Editing an antibody against a ribosomal L7Ae family protein

The target is a ribosomal L7Ae/L30e/S12e/Gadd45 family protein from Eubacteriales.

Target sequence: MDNRLLSLLGIARRAGKLCLGSDAVQETALKGGCPLILFASDLSPRTARTVLAAAAKGNVETATLRENMDEIGCAIGKRTGVIAVNDKGFAKKLLALNAED

Starting antibody Fv, numbered sequentially along each chain: VH: DVQLQESGPSLVKPSQTLSLTCSVTGDSISRHPWSWIRKFPGNRLEYMGFVRPDGSAYYNPSLKSRISITRDTSKNQYYLDLNSVTTEDTATYYCANYQLDYWGQGTLVTVSA VL: DIVLTQSPATLSVTPGNSVSLSCRASQSVFIFLHWYQQKSHESPRLLIKYADDRESGIPSRFSGSGSGTDFTLSINSVETEDFGMYFCQQSKSSHGTFGGGTKLEIK

All structures and binding outcomes here come from computation, not experiment.

What happens when light Phe30 changes to Ser? The edit is predicted to weaken binding. In CDR-L1, Phe30 rests against target Pro45 and Ala48, whereas the Ser candidate has no reliable pose. A small polar side chain probably covers this nonpolar helix surface poorly, and the starting sequence remains the working design.

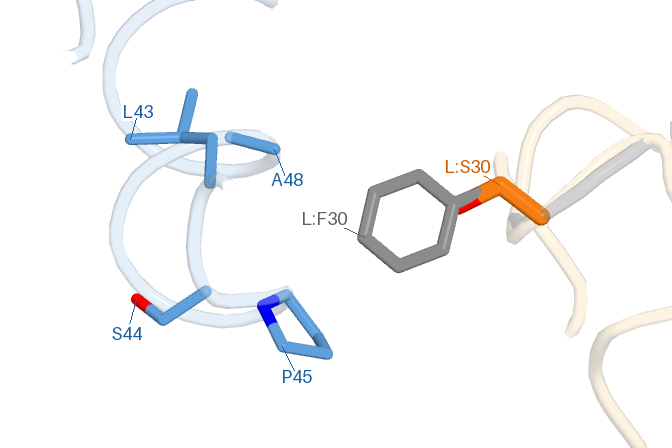
Light Phe30 to Ser, overlaid on the earlier pose near target Leu43, Pro45 and Ala48, with the old side chain gray, the new one orange and target residues blue. These views use one predicted model apiece and draw its polar contacts as dashes; some don't hold up in repeat predictions, and the text doesn't count them.

What about light Phe30 to Ile? This is predicted to strengthen binding. Ile30 meets target Ser41 and Leu43 instead, while light Ile31 gains target Ala48 and Leu52, and heavy Tyr58 reaches target Ala99. Heavy His32, Phe50 and Gln99 lose their contacts. A compact hydrophobic side chain may let the light loop settle more closely, and this becomes the working design.

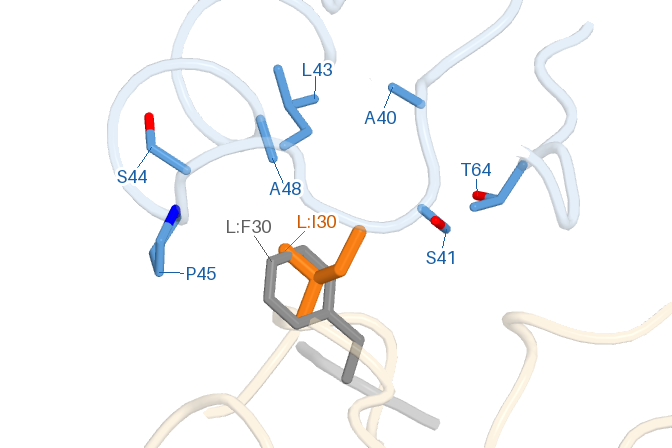
Light Phe30 to Ile, with target Ser41, Leu43, Pro45 and Ala48.

How does a candidate combining light Ala51 to Ile, Lys92 to Glu and Ser94 to Arg fare? It is predicted to weaken binding greatly. Beforehand, Lys92 lies against target Thr64, Ala51 grazes target Arg49, and Ser94 brushes target Asn98 and Ala99. Afterward the placement is uncertain. Added bulk or altered charge could be responsible, but no single edit can be blamed, and none is kept.

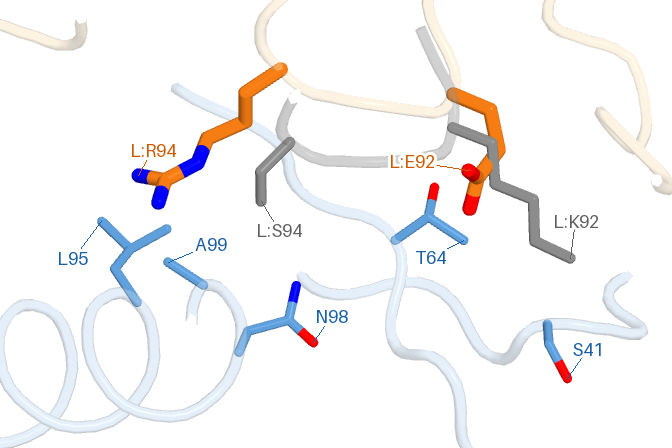
Light Lys92 to Glu and Ser94 to Arg, with target Thr64, Asn98 and Ala99.

And light Lys92 to Ile on its own? This is predicted to be strongly deleterious. No dependable pose replaces the one in which this CDR-L3 residue meets target Thr64. Lysine's long, flexible chain and charged tip may suit that spot better than a branched hydrocarbon, so it stays.

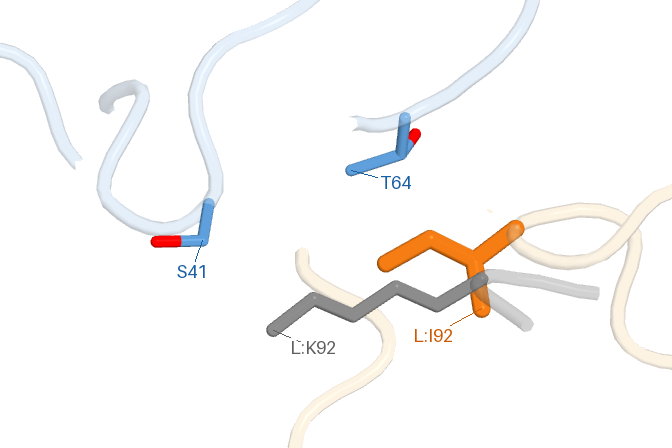
Light Lys92 to Ile, with target Ser41 and Thr64.

Does changing heavy Arg31 to Ser matter? The edit is predicted to weaken binding sharply and is dropped. Arg31, in CDR-H1, has no consistent contact with the target, yet the candidate cannot be placed with confidence. The contacts do not explain this result.

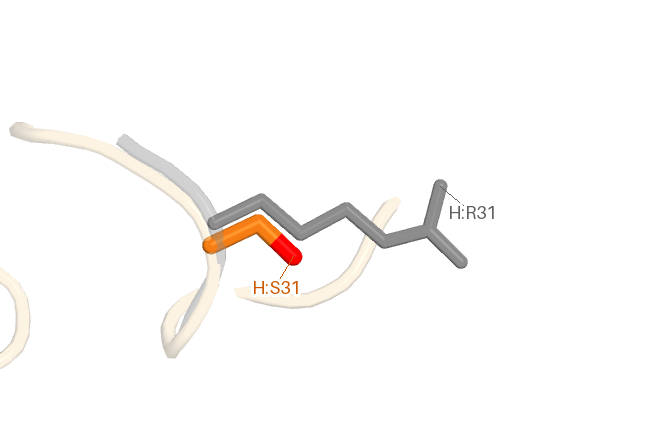
Heavy Arg31 to Ser, overlaid on the earlier pose, with no target residue near enough to draw.

What does heavy Pro33 to Met do? It is predicted to be beneficial. Pro33 makes no lasting contact, but Met33 reaches target Val60 and Glu61. Heavy His32 regains target Asn59 with a hydrogen bond, and heavy Phe50 returns to target Glu61, although heavy Tyr58 loses target Ala99 and light Ile30 loses target Leu43. The long nonpolar side chain seems to fill a gap beside this target loop. Met33 joins the working design.

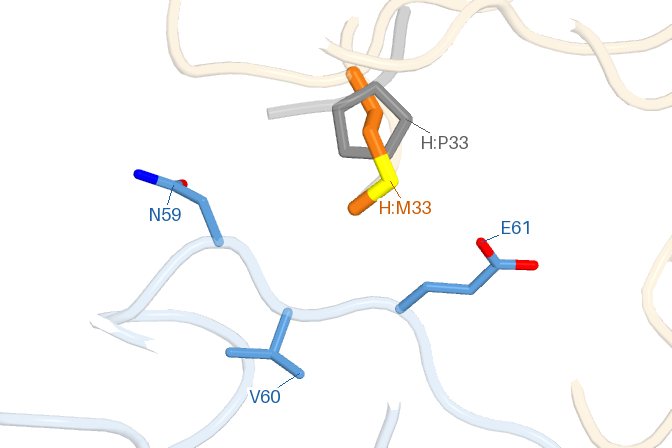
Heavy Pro33 to Met, with the old binder overlaid on the new pose beside target Asn59, Val60 and Glu61.

How does heavy Met33 to Ser compare? A large loss of binding is predicted. Met33 covers target Val60 and Glu61, while the Ser candidate finds no convincing pose. Serine is probably too short and polar to fill that space, and Met33 stays.

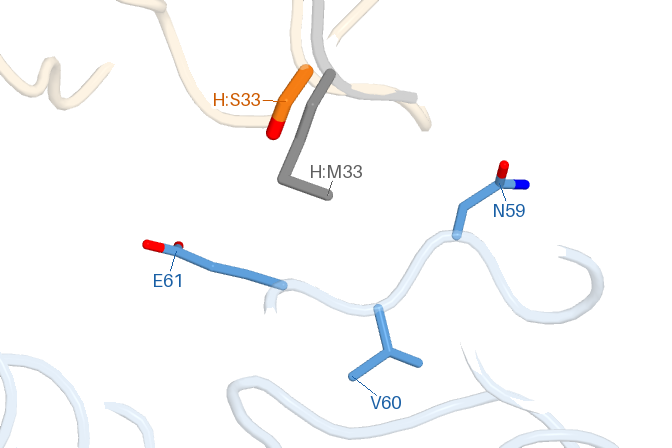
Heavy Met33 to Ser, with target Asn59, Val60 and Glu61.

What follows from heavy Arg52 to His? This is predicted to be highly deleterious. Arg52, in CDR-H2, forms a salt bridge with target Glu61, and the model is unsure where the His candidate sits. Histidine is shorter and mostly uncharged at neutral pH, so it probably cannot sustain the pairing. Arg52 is retained.

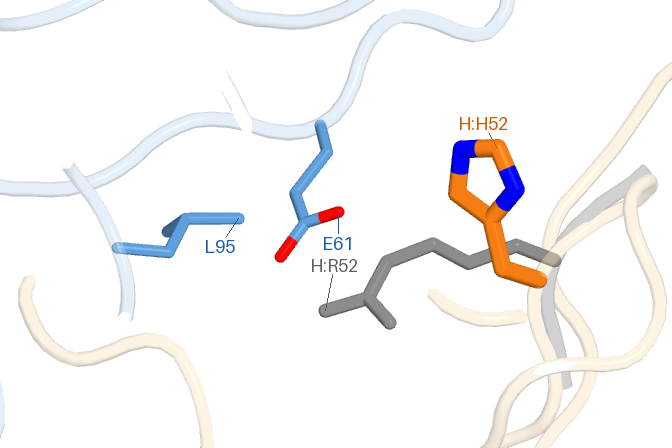
Heavy Arg52 to His, overlaid on the earlier pose near target Glu61 and Leu95.

What if heavy Gln99 becomes Asn? The edit is predicted to be neutral. In CDR-H3, Gln99 only skims target Ala56 and Asn59, and the shorter amide still skims Ala56. Little seems to depend on these glancing contacts, and the working design keeps Gln99.

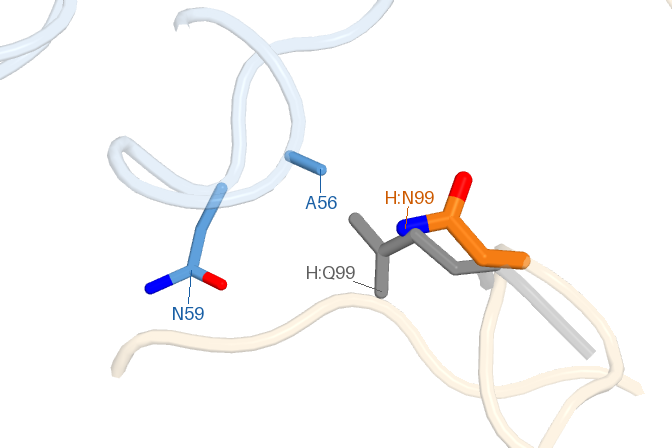
Heavy Gln99 to Asn, with target Ala56 and Asn59.

Next door, what does heavy Tyr98 to Asp bring? It is predicted to weaken binding severely. Tyr98 leans on target Glu61 and hydrogen bonds to the backbone of target Thr62, whereas the Asp candidate has no trustworthy pose. Losing the ring and hydroxyl while putting a negative charge near Glu61 is a plausible cause. The edit is discarded.

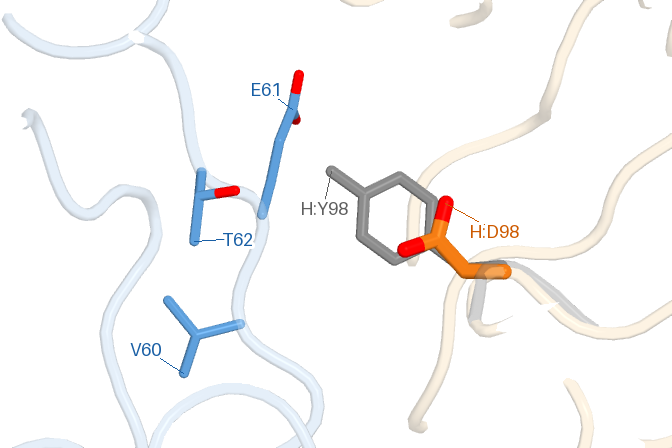
Heavy Tyr98 to Asp, overlaid on the earlier pose near target Val60, Glu61 and Thr62.

How does heavy Arg52 to Lys turn out? This is predicted to be strongly deleterious. The positive charge remains, but the pose with its salt bridge to target Glu61 is no longer reliably found. Taken with the His result, this suggests that arginine's reach and broad guanidinium group matter beyond charge alone. Arg52 stays.

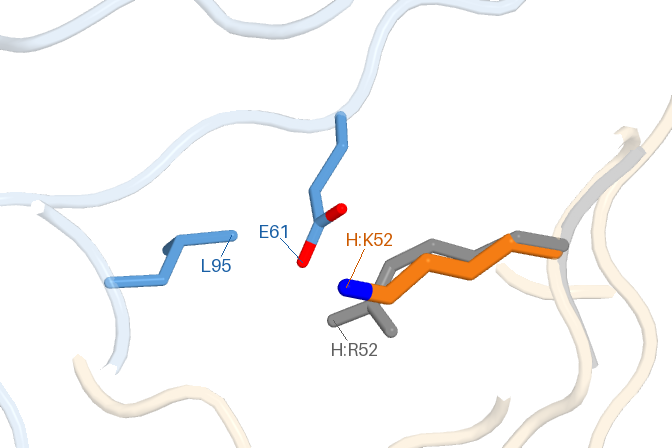
Heavy Arg52 to Lys, with target Glu61 and Leu95.

What is the effect of heavy Tyr98 to Arg? Binding is predicted to weaken. Arg98 holds no steady contact, giving up tyrosine's hold on target Glu61 and Thr62. Heavy His32, Met33 and Phe50 also lose packing against target Asn59, Val60 and Glu61, respectively. Since neither charge substitutes for Tyr98, its ring and hydroxyl probably support the surrounding fit, and it is kept.

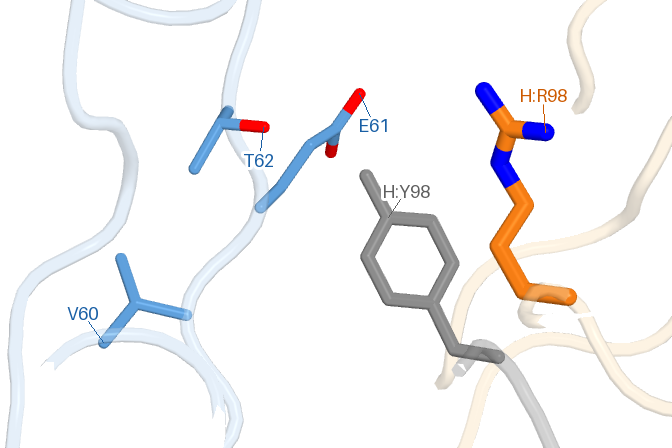
Heavy Tyr98 to Arg, with target Val60, Glu61 and Thr62.

What happens with heavy Met33 to Asp? The edit is predicted to be very deleterious. Methionine's contacts with target Val60 and Glu61 give way to an uncertain pose. A short acid is likely a poor neighbor for both nonpolar valine and negative glutamate, so Met33 remains.

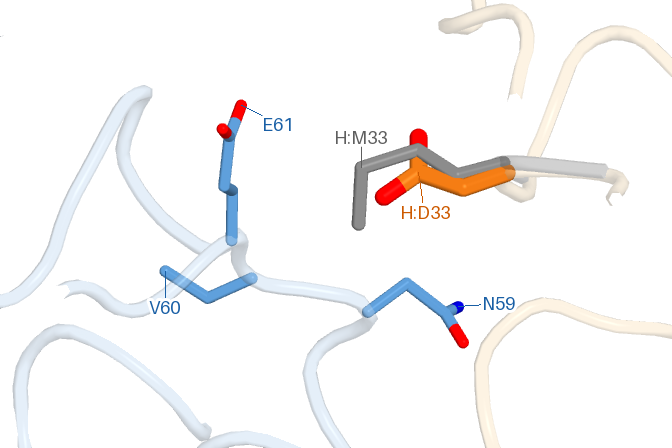
Heavy Met33 to Asp, overlaid on the earlier pose near target Asn59, Val60 and Glu61.

And heavy Met33 to Ile? This is predicted to weaken binding. Ile33 still touches target Glu61 but misses Val60. Being hydrophobic is apparently not enough when the side chain is shorter and branched, and the working design is unchanged.

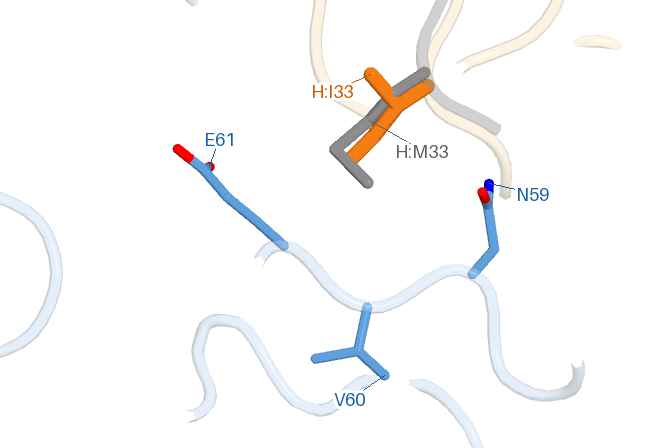
Heavy Met33 to Ile, with target Asn59, Val60 and Glu61.

Where does heavy Met33 to Val land? It is predicted to weaken binding greatly. The pose that brings this position against target Val60 and Glu61 becomes doubtful. Valine is shorter still than isoleucine, which supports the inference that reach matters here. Met33 is kept.

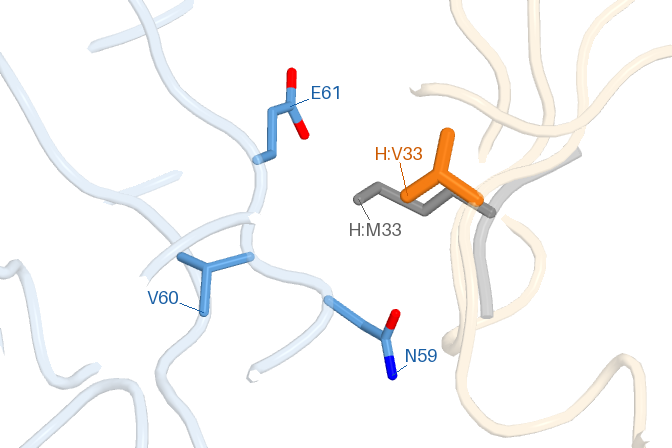
Heavy Met33 to Val, overlaid on the earlier pose near target Asn59, Val60 and Glu61.

What comes of combining heavy Phe50 to Gly with light Phe32 to Tyr and light Asp52 to Ser? The candidate is predicted to be strongly deleterious. In the working design, heavy Phe50 sits against target Glu61, light Phe32 meets target Phe39 and Leu52, and light Asp52 forms a salt bridge with target Arg49. The candidate has no credible placement. It removes a ring, adds a hydroxyl by a nonpolar patch and drops a charge, but these effects cannot be separated. None of the edits is kept.

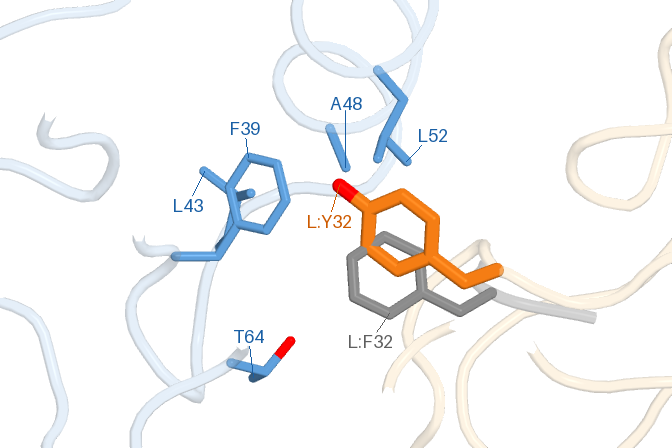
Light Phe32 to Tyr, overlaid on the earlier pose near target Phe39, Leu43 and Leu52.

What comes of combining heavy Arg31 to Ser with light Phe32 to Leu and light Asp52 to Ile? This is predicted to strengthen binding, and all three edits enter the working design. Light Leu32 keeps target Leu52 but leaves Phe39. Light Ile52 trades the salt bridge for packing against target Arg49, while light Asp53 takes up a salt bridge to that arginine and the backbone of light Tyr50 hydrogen bonds to it. Heavy position 31 grazes target Asn59 both before and after. Surrounding Arg49 more fully may help, though no edit can take individual credit. Heavy Ser31 was predicted to be deleterious alone in an earlier design, so its effect may depend on context.

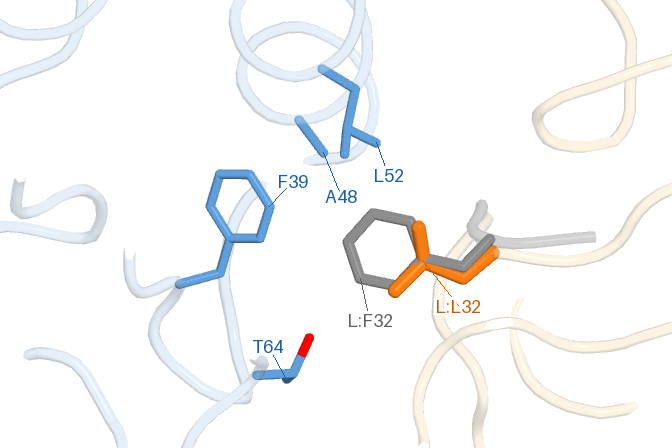
Light Phe32 to Leu, with target Phe39, Ala48, Leu52 and Thr64.

This candidate is the best overall and is predicted to bind far better than the start, with a confidently modelled interface. It carries heavy Ser31 and Met33, and light Ile30, Leu32 and Ile52.

Final design: VH: DVQLQESGPSLVKPSQTLSLTCSVTGDSISSHMWSWIRKFPGNRLEYMGFVRPDGSAYYNPSLKSRISITRDTSKNQYYLDLNSVTTEDTATYYCANYQLDYWGQGTLVTVSA VL: DIVLTQSPATLSVTPGNSVSLSCRASQSVIILLHWYQQKSHESPRLLIKYAIDRESGIPSRFSGSGSGTDFTLSINSVETEDFGMYFCQQSKSSHGTFGGGTKLEIK

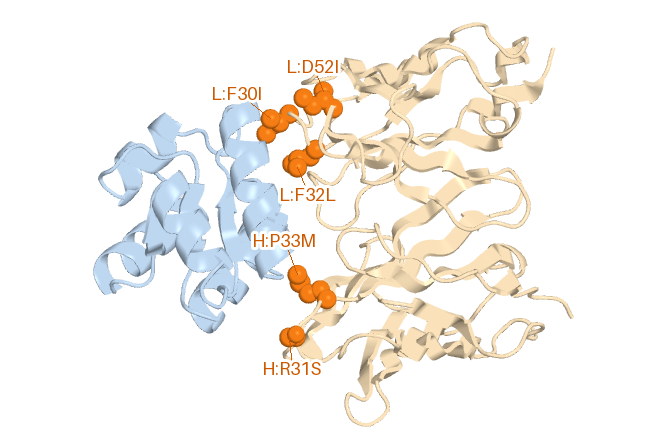
The whole final complex, with the target pale blue, the binder pale orange and side chains that differ from the start as orange spheres.

What, then, does this target want? Around target Asn59 to Thr62, the predictions favor a long, flexible nonpolar Met at heavy 33, Arg at heavy 52 to pair with Glu61, and Tyr at heavy 98 to lie against Glu61 and bond to the Thr62 backbone. Heavy His32 and Phe50 complete that patch, while heavy 99 accepts either Gln or Asn.

Along the target helix from Pro45 to Leu52, the predictions favor hydrophobic contact, supplied by light Ile31, Leu32, Tyr50 and Ile52, with light Asp53 meeting the charge of Arg49. Leu32 and Ile52 are supported only as part of a combination. Ile is preferred at light 30, although it has no steady contact in the final complex, and Lys at light 92 beside target Thr64.

The predictions argue against Ser at light 30, Ile at light 92, short or branched side chains at heavy 33, His or Lys at heavy 52, and either charge at heavy 98.